The target was a bacterial protein containing a CBS domain. Its site was a largely hydrophobic helical surface, bordered by charged side chains and loops.

Target sequence: MKVQDVIETNACFLHEEDTILHASKFMKEERIRNLPVVDQNKKLVGLITLREIIETMFHNPDQILVRSAMLKQEQVVSVTQDIDLTQAIKIMMENKFGCLPVIDTKGILIGIISEANLLKVLQKYASLPLKS

Starting binder: SEDEEYEELAERLAKFMAKLYKNKDSKNYKKYFKLAIDLLLQALDYLGKEEFARKLFKNLFKENPELKDEFEKILEEMDEESKELYKKYMKNQ

Predicted structure:
Amino acid sequence: MKVQDVIETNACFLHEEDTILHASKFMKEERIRNLPVVDQNKKLVGLITLREIIETMFHNPDQILVRSAMLKQEQVVSVTQDIDLTQAIKIMMENKFGCLPVIDTKGILIGIISEANLLKVLQKYASLPLKS
Amino acid sequence: SEDEEYEELAERLAKFMAKLYKNKDSKNYKKYFKLAIDLLLQALDYLGKEEFARKLFKNLFKENPELKDEFEKILEEMDEESKELYKKYMKNQ
Repeated sequence: MKVQDVIETNACFLHEEDTILHASKFMKEERIRNLPVVDQNKKLVGLITLREIIETMFHNPDQILVRSAMLKQEQVVSVTQDIDLTQAIKIMMENKFGCLPVIDTKGILIGIISEANLLKVLQKYASLPLKS
Repeated sequence: SEDEEYEELAERLAKFMAKLYKNKDSKNYKKYFKLAIDLLLQALDYLGKEEFARKLFKNLFKENPELKDEFEKILEEMDEESKELYKKYMKNQ
């Protein structure tokens, strides 16, 4: 099973110029805690989580942009869609990451793999052939 | 663990809100307090530990008695989901 078999290809994302207030509202509305950050060409440039937003509150949150609060690309681990799912899970467990952005060879965001995605996959397999 | 991290963040947010209240005459105070309420409730909802949340609010308002009225005043301006979460955590207090 590959990462491409389980990723959400319509994953939500933010831009660097979005405000922290927008990011917080978006996380609440979509019930998510991890958002990839992209540039105008959809190239992955960072990751922002509920943790980063909360930490920003402690440092004067007035009109703070996602760019200022996000984990920058050099701090973000990403994978390609053709990697084995077990290898991606190993990376998440060993580094205690709640998600991994999935990119192509040019750094363009394809999707995201998260603990929530993996639980949905596990639930699907655990419920076959039974109705959940 | 991630649970321990979010418990710590929630406690830090609660203390930060008490600090904001002490400076309530500052510009943007209400905006920051409202954001802090929203983030605290999101963190507590993610944790899903009702007893932890009840204890957090009990301690916060015991240590800062005037803060409860301010918190609830500002919460009235927020969405219904936030109000329902707070009511759940304040039940039997």

The binder's first helix lay against target Leu50, Arg51, Ile54 and Phe58, while its second ran from target Asp62 across Met57 and Ile53 to Lys28 and Arg33. All structures and binding outcomes here were computed, and none was measured. Each candidate changed residues in the best binder so far, the incumbent.

## Candidate 1

Phe16 to Val and Tyr32 to Phe altered two aromatics. Phe16 had rested on target Met57 and Phe58, and Tyr32 had hydrogen-bonded to target Asn60 and Asp62. The pair was predicted to reduce affinity greatly. The binder could no longer be placed reliably, so no contacts were available to explain the loss.

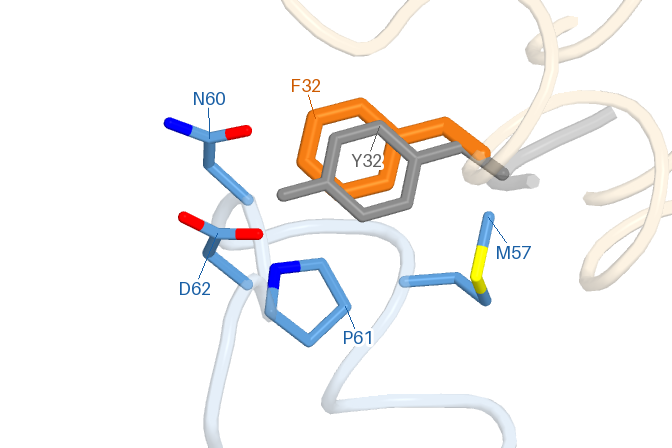
Tyr32 to Phe is shown near target Asn60, Pro61 and Asp62, with the old side chain gray, the new one orange and target residues blue. In every panel, a dashed line is a polar contact in that particular model; the description keeps to bonds found in a majority of the models.

## Candidate 2

Arg12 to Lys, Gln42 to Asp and Tyr46 to Phe came together. Arg12 had formed a salt bridge with target Glu55, while Gln42 and Tyr46 had hydrogen-bonded to target Ser24 and Arg33, respectively. The prediction was a worse binder. All three polar links disappeared, although Phe46 still leaned on target Arg33. The shorter Lys12 and Asp42 probably could not reach their partners.

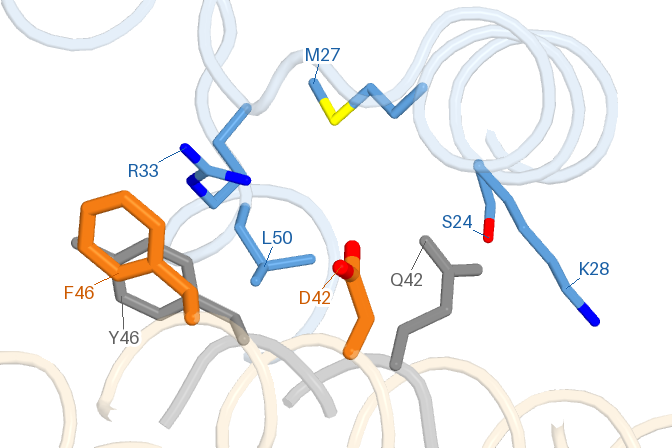
Gln42 to Asp and Tyr46 to Phe appear with target Ser24, Arg33 and Leu50.

## Candidate 3

Leu9 to Arg replaced a residue lying against target Arg51, Ile54 and Glu55, and Asp45 to Gln replaced one grazing target Arg31. Here predicted binding held steady, and the incumbent stayed. Arg9 kept the packing and added a salt bridge to target Glu55, perhaps offset by hydrogen bonds lost at binder Tyr6 and Tyr32.

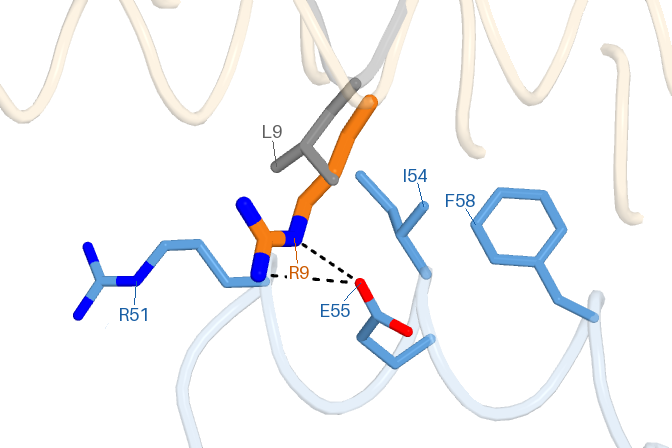
Leu9 to Arg is shown beside target Arg51, Ile54 and Glu55.

## Candidate 4

Tyr6 to Met was paired with Gln42 to Met. Both old residues had touched target Leu50, with Tyr6 hydrogen-bonding to the backbone of target Arg51 and Gln42 to target Ser24. This was predicted to be a better binder, and it became the incumbent. Met6 settled against target Arg51, and Met42 against target Lys28 and Leu50. Flexible nonpolar chains may have suited these aliphatic surfaces better than polar groups, though neither change was tested alone.

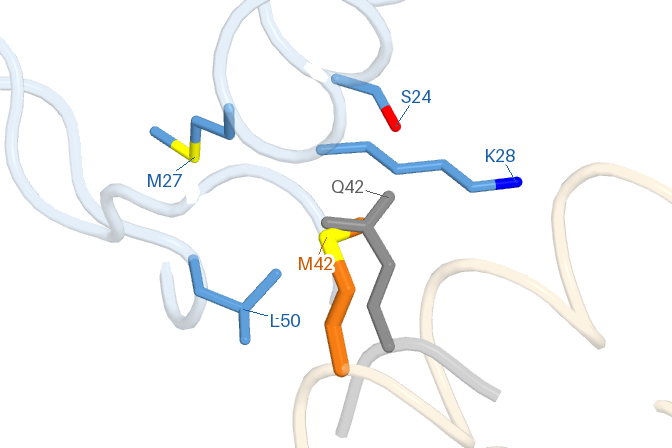
Gln42 to Met appears among target Ser24, Met27, Lys28 and Leu50.

## Candidate 5

The changes were Leu9 to Asp, Tyr32 to Gln and Leu35 to Phe. Leu9 had lain along target Arg51, Ile54 and Glu55, Tyr32 had bonded to target Asn60 and Asp62, and Leu35 had touched target Leu21, Met57 and Pro61. The computed effect was favorable, and all three were carried forward. Asp9 formed a salt bridge with target Arg51, despite the nearby like charge of Glu55, and Phe35 reached target Ile20 and Ile53. Gln32 only skimmed the target loop, so the new bridge, the ring's packing or both presumably outweighed the lost hydrogen bonds.

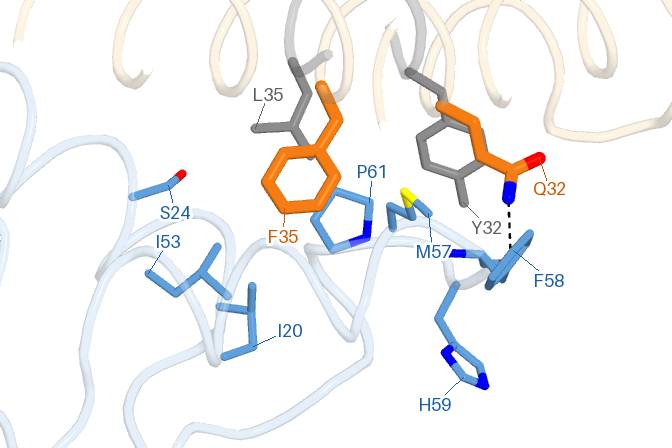
Leu35 to Phe and Tyr32 to Gln are shown with target Ile20, Ile53, His59 and Pro61.

## Candidate 6

Asn28 to Glu, Phe35 to Trp and Leu39 to Arg followed. Asn28, in a binder loop, had brushed target Asn60; Phe35 had covered target Ile20, Ile53 and Pro61, and Leu39 target Ile53 and Ile54. With these changes, the modelled complex was much weaker. Trp35 lost target Ile20, while Arg39 hydrogen-bonded to target Thr56 and the Ile53 backbone. Those bonds may not have repaid the cost of putting a charge on a hydrophobic patch.

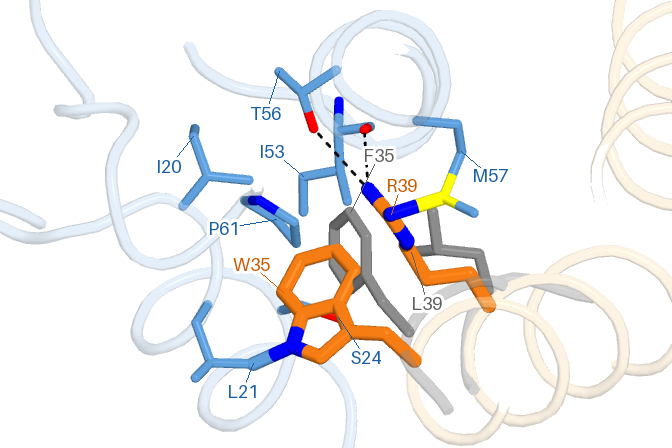
Phe35 to Trp and Leu39 to Arg appear with target Ile20, Ile53 and Thr56.

## Candidate 7

Ala36 to Ile, Leu41 to Phe and Asp69 to Glu changed residues that had no lasting contact with the target. The variant was predicted to enhance affinity and became the incumbent. Ile36 reached target Met57 from the second helix, and neighbouring Phe35 gained target Ser24. Phe41 and Glu69 stayed off the interface. Added packing was a plausible cause, but effects within the binder's fold could not be excluded.

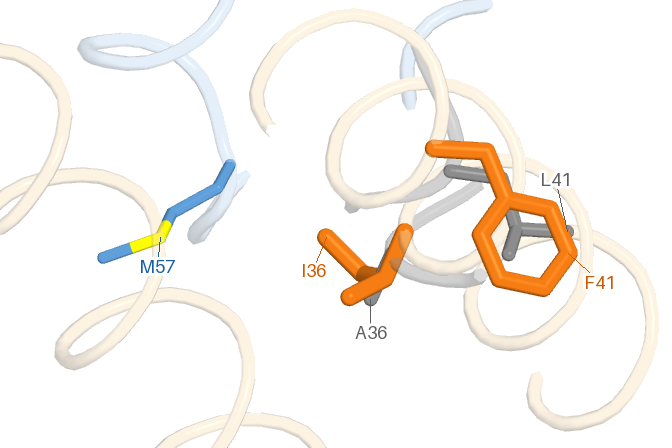
Ala36 to Ile and Leu41 to Phe are shown with target Met57.

## Candidate 8

Glu2 to Arg and Glu5 to Gly altered the start of the first helix, where Glu2 had grazed target Lys96 and Glu5 had paired with target Arg51. The prediction was essentially unchanged binding, and neither was kept. Arg2 found target Glu115 while Gly5 all but let go of target Arg51, so one salt bridge may have compensated for the other.

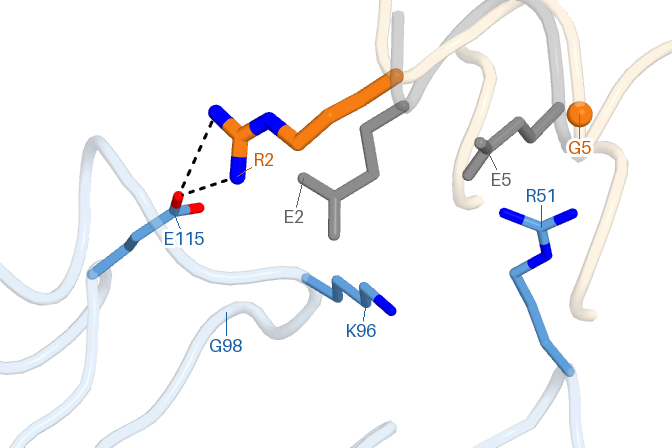
Glu2 to Arg and Glu5 to Gly appear near target Arg51, Lys96 and Glu115.

## Candidate 9

This candidate combined Glu2 to Asp, Gln32 to Glu and Glu81 to Ile. The first two old residues had made only glancing contacts, whereas Glu81, on the fifth helix, had bridged to target Arg31. Here predicted binding fell. Glu32 hydrogen-bonded to target His59 and the Asn60 backbone, but the Arg31 bridge vanished and binder Ile36 left target Met57. The losses apparently counted for more.

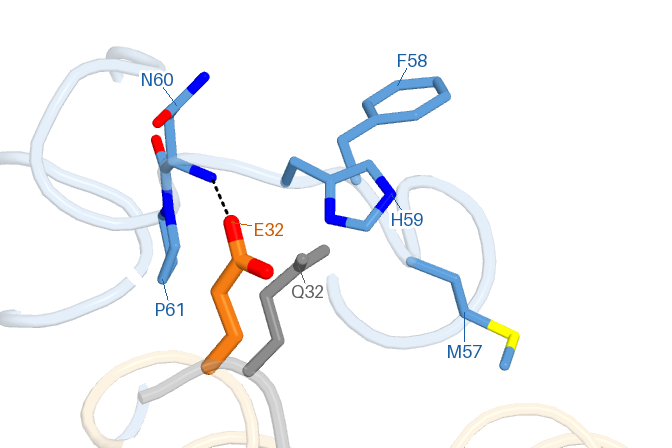
Gln32 to Glu is shown beside target His59, Asn60 and Pro61.

## Candidate 10

Arg12 to Lys, Leu13 to Arg and Tyr46 to Phe were next. Arg12 had paired with target Glu55, Leu13 had covered target Ile54 and Met57, and Tyr46 had rested on target Arg33. This was expected to be a far poorer binder than the incumbent. Lys12 again lost the salt bridge, and Arg13 retained only target Ile54, probably an uncomfortable neighbour for a charge. Phe46 added contact with target Leu50.

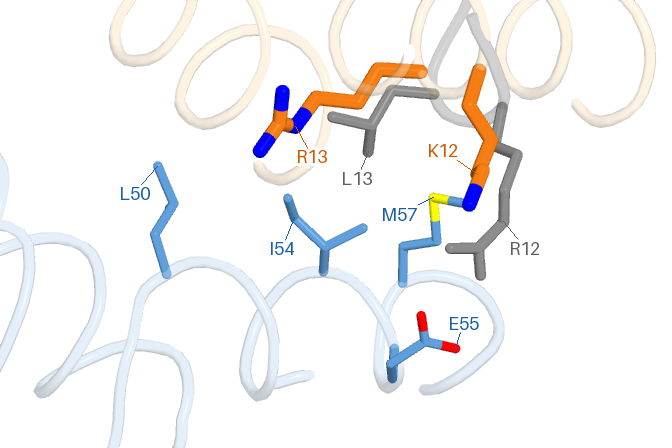
Leu13 to Arg and Arg12 to Lys appear with target Ile54, Glu55 and Met57.

## Candidate 11

Leu13 to Trp came with Gln32 to Tyr and Phe35 to Met. Leu13 had sat on target Ile54 and Met57, Gln32 had skimmed the target loop, and Phe35 had contacted target Ile20, Ser24, Ile53 and Pro61. The computed effect was strongly unfavorable. No dependable binding arrangement emerged, so crowding by Trp13 or loss of the Phe35 ring remained guesses.

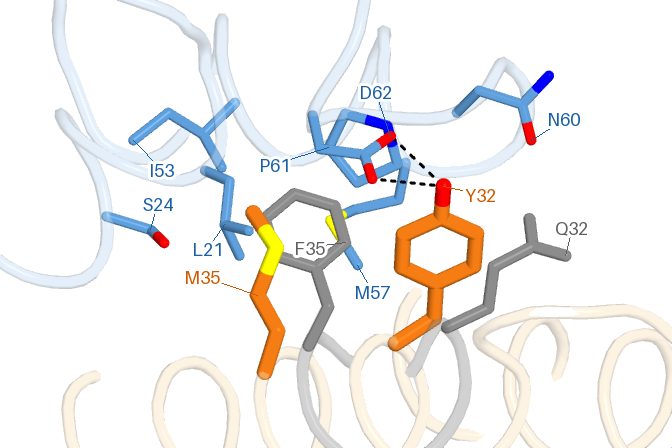
Phe35 to Met and Gln32 to Tyr are shown near target Ser24, Ile53 and Pro61.

## Candidate 12

The changes were Asp9 to Asn, Arg12 to Ala and Met42 to Phe. Asp9 and Arg12 had bridged to target Arg51 and Glu55, and Met42 had lain against target Met27, Lys28 and Leu50. Once they were introduced, the predicted complex was far weaker. Both bridges went, and Phe42 traded target Lys28 for Arg33. Losing the charge pairs probably hurt, despite a new one between binder Asp45 and target Arg31.

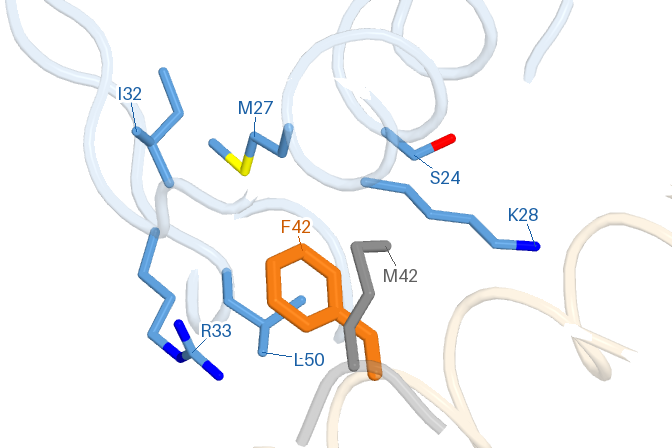
Met42 to Phe appears among target Met27, Lys28, Arg33 and Leu50.

## Candidate 13

Gln32 to Glu, Phe35 to Leu and Leu39 to Trp all fell on the second helix. Gln32 had brushed the target loop, while Phe35 and Leu39 had shared target Ile53. The variant was predicted to reduce affinity sharply. Glu32 lost touch, and Leu35 held only target Pro61. Trp39 made broad contact, including a hydrogen bond to target Ser24, but its bulk may have disturbed the fit, since binder Met6, Arg12 and Lys31 all lost packing.

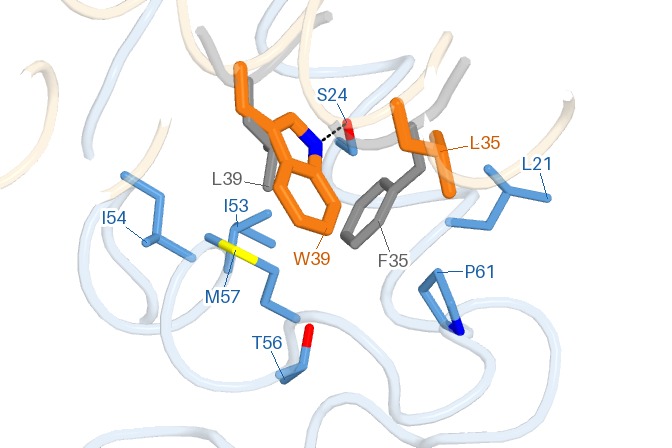
Leu39 to Trp and Phe35 to Leu are shown with target Ser24, Ile53, Ile54 and Pro61.

## Candidate 14

Asp38 to Tyr, Leu39 to Asn and Glu81 to Thr came together. Asp38 and Glu81 had paired with target Lys28 and Arg31, and Leu39 had covered target Ile53 and Ile54. The prediction was a much worse binder. Tyr38 lay on target Ser24, Lys25 and Lys28, while Asn39 left the isoleucines and hydrogen-bonded to target Ser24. These contacts seemed a poor exchange for the hydrophobic cover and both salt bridges.

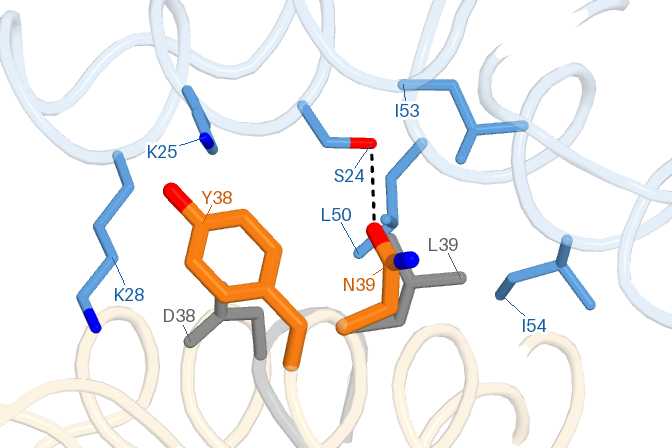
Leu39 to Asn and Asp38 to Tyr appear with target Ser24, Lys28, Ile53 and Ile54.

## Candidate 15

Lys31 to Arg, Gln32 to Asp and Glu81 to Asn altered the rim. Binder Lys31 had bridged to target Asp62, Gln32 had grazed the same loop, and Glu81 had paired with target Arg31. Here computed binding dropped. The new arginine kept its bridge, but Asn81 scarcely reached its partner, and binder Arg12, Phe16 and Ile36 all came off target Met57. Either loss could have contributed.

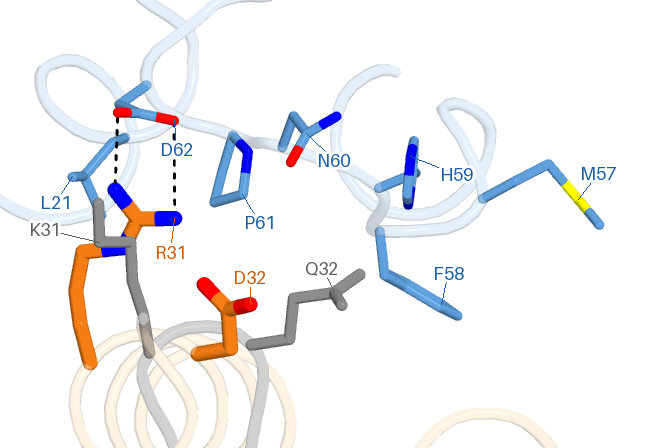
Lys31 to Arg and Gln32 to Asp are shown near target Leu21, Pro61 and Asp62.

## Candidate 16

This candidate carried Asp38 to Tyr, Met42 to Trp and Tyr46 to Ser. Asp38 and Met42 had both met target Lys28, and Tyr46 had leaned on target Arg33. It was predicted to bind far more poorly than the incumbent. Tyr38 and Trp42 spread over target Ser24 and Lys28, and Ser46 made a backbone hydrogen bond with target Arg33. However, the Asp38 salt bridge was gone and binder Phe35 lost target Ser24 and Ile53, suggesting that the larger rings had displaced it.

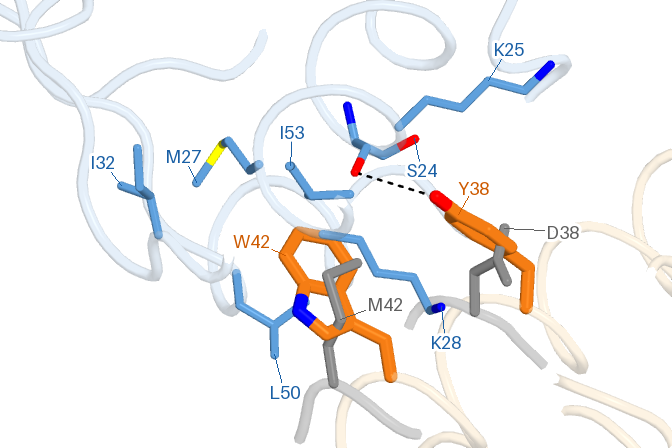
Met42 to Trp and Asp38 to Tyr appear with target Ser24, Met27, Lys28 and Ile53.

## Candidate 17

Asn28 to Ser accompanied Phe35 to Ser. Asn28 had only brushed target Asn60, whereas Phe35 had nestled among target Ile20, Ser24, Ile53 and Pro61. With both serines in place, the modelled complex was much weaker. Ser28 made no lasting contact, and Ser35 merely grazed target Leu21 and Met57. Loss of the ring was the likelier cause, although it was not isolated.

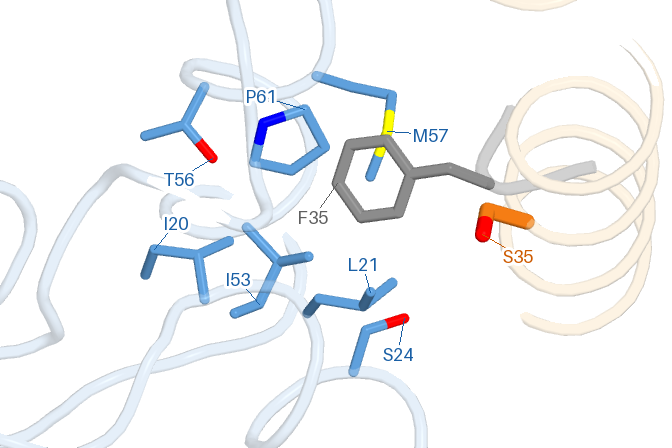
Phe35 to Ser is shown among target Ile20, Ser24, Ile53 and Pro61.

## What the predictions favored

The best design was candidate 7, predicted to bind far better than the start, with a confidently modelled interface. It carried Tyr6 to Met, Leu9 to Asp, Tyr32 to Gln, Leu35 to Phe, Ala36 to Ile, Leu41 to Phe, Gln42 to Met and Asp69 to Glu.

Final binder: SEDEEMEEDAERLAKFMAKLYKNKDSKNYKKQFKFIIDLLFMALDYLGKEEFARKLFKNLFKENPELKEEFEKILEEMDEESKELYKKYMKNQ

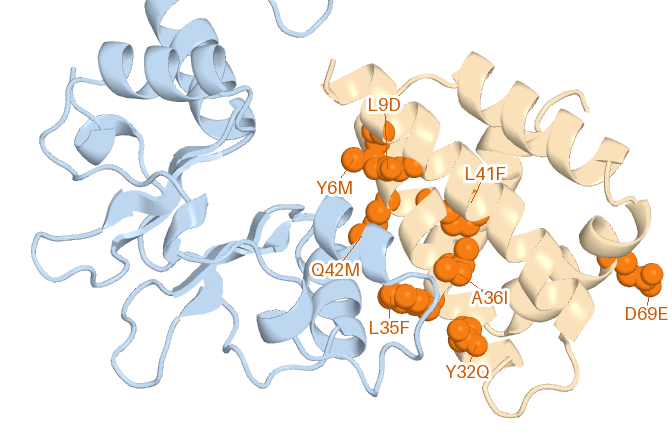
The final complex is shown with the target pale blue, the binder pale orange and side chains that differ from the start as orange spheres.

Because changes always came in groups, the preferences at single positions were inferences. The predictions favored a nonpolar centre: binder Phe35 against target Ile20, Ile53 and Pro61, and binder Leu13, Phe16, Ile36 and Leu39 over target Ile53, Ile54, Met57 and Phe58. Flexible methionines at binder positions 6 and 42 flanked target Leu50, and binder Tyr46 rested on target Arg33.

Around that centre they favored complementary charges: binder Glu5 and Asp9 for target Arg51, Arg12 for target Glu55, Lys31 for target Asp62, Asp38 and Asp79 for target Lys28, and Glu81 for target Arg31. Binder positions 2, 5 and 9 tolerated some variation.

The predictions disfavored designs with charged, polar or oversized residues at binder positions 13 and 39, large rings at 42, replacement of Phe35, or loss of the salt bridges at 12, 38 and 81. New hydrogen bonds did not rescue candidates that gave up this packing and charge pairing.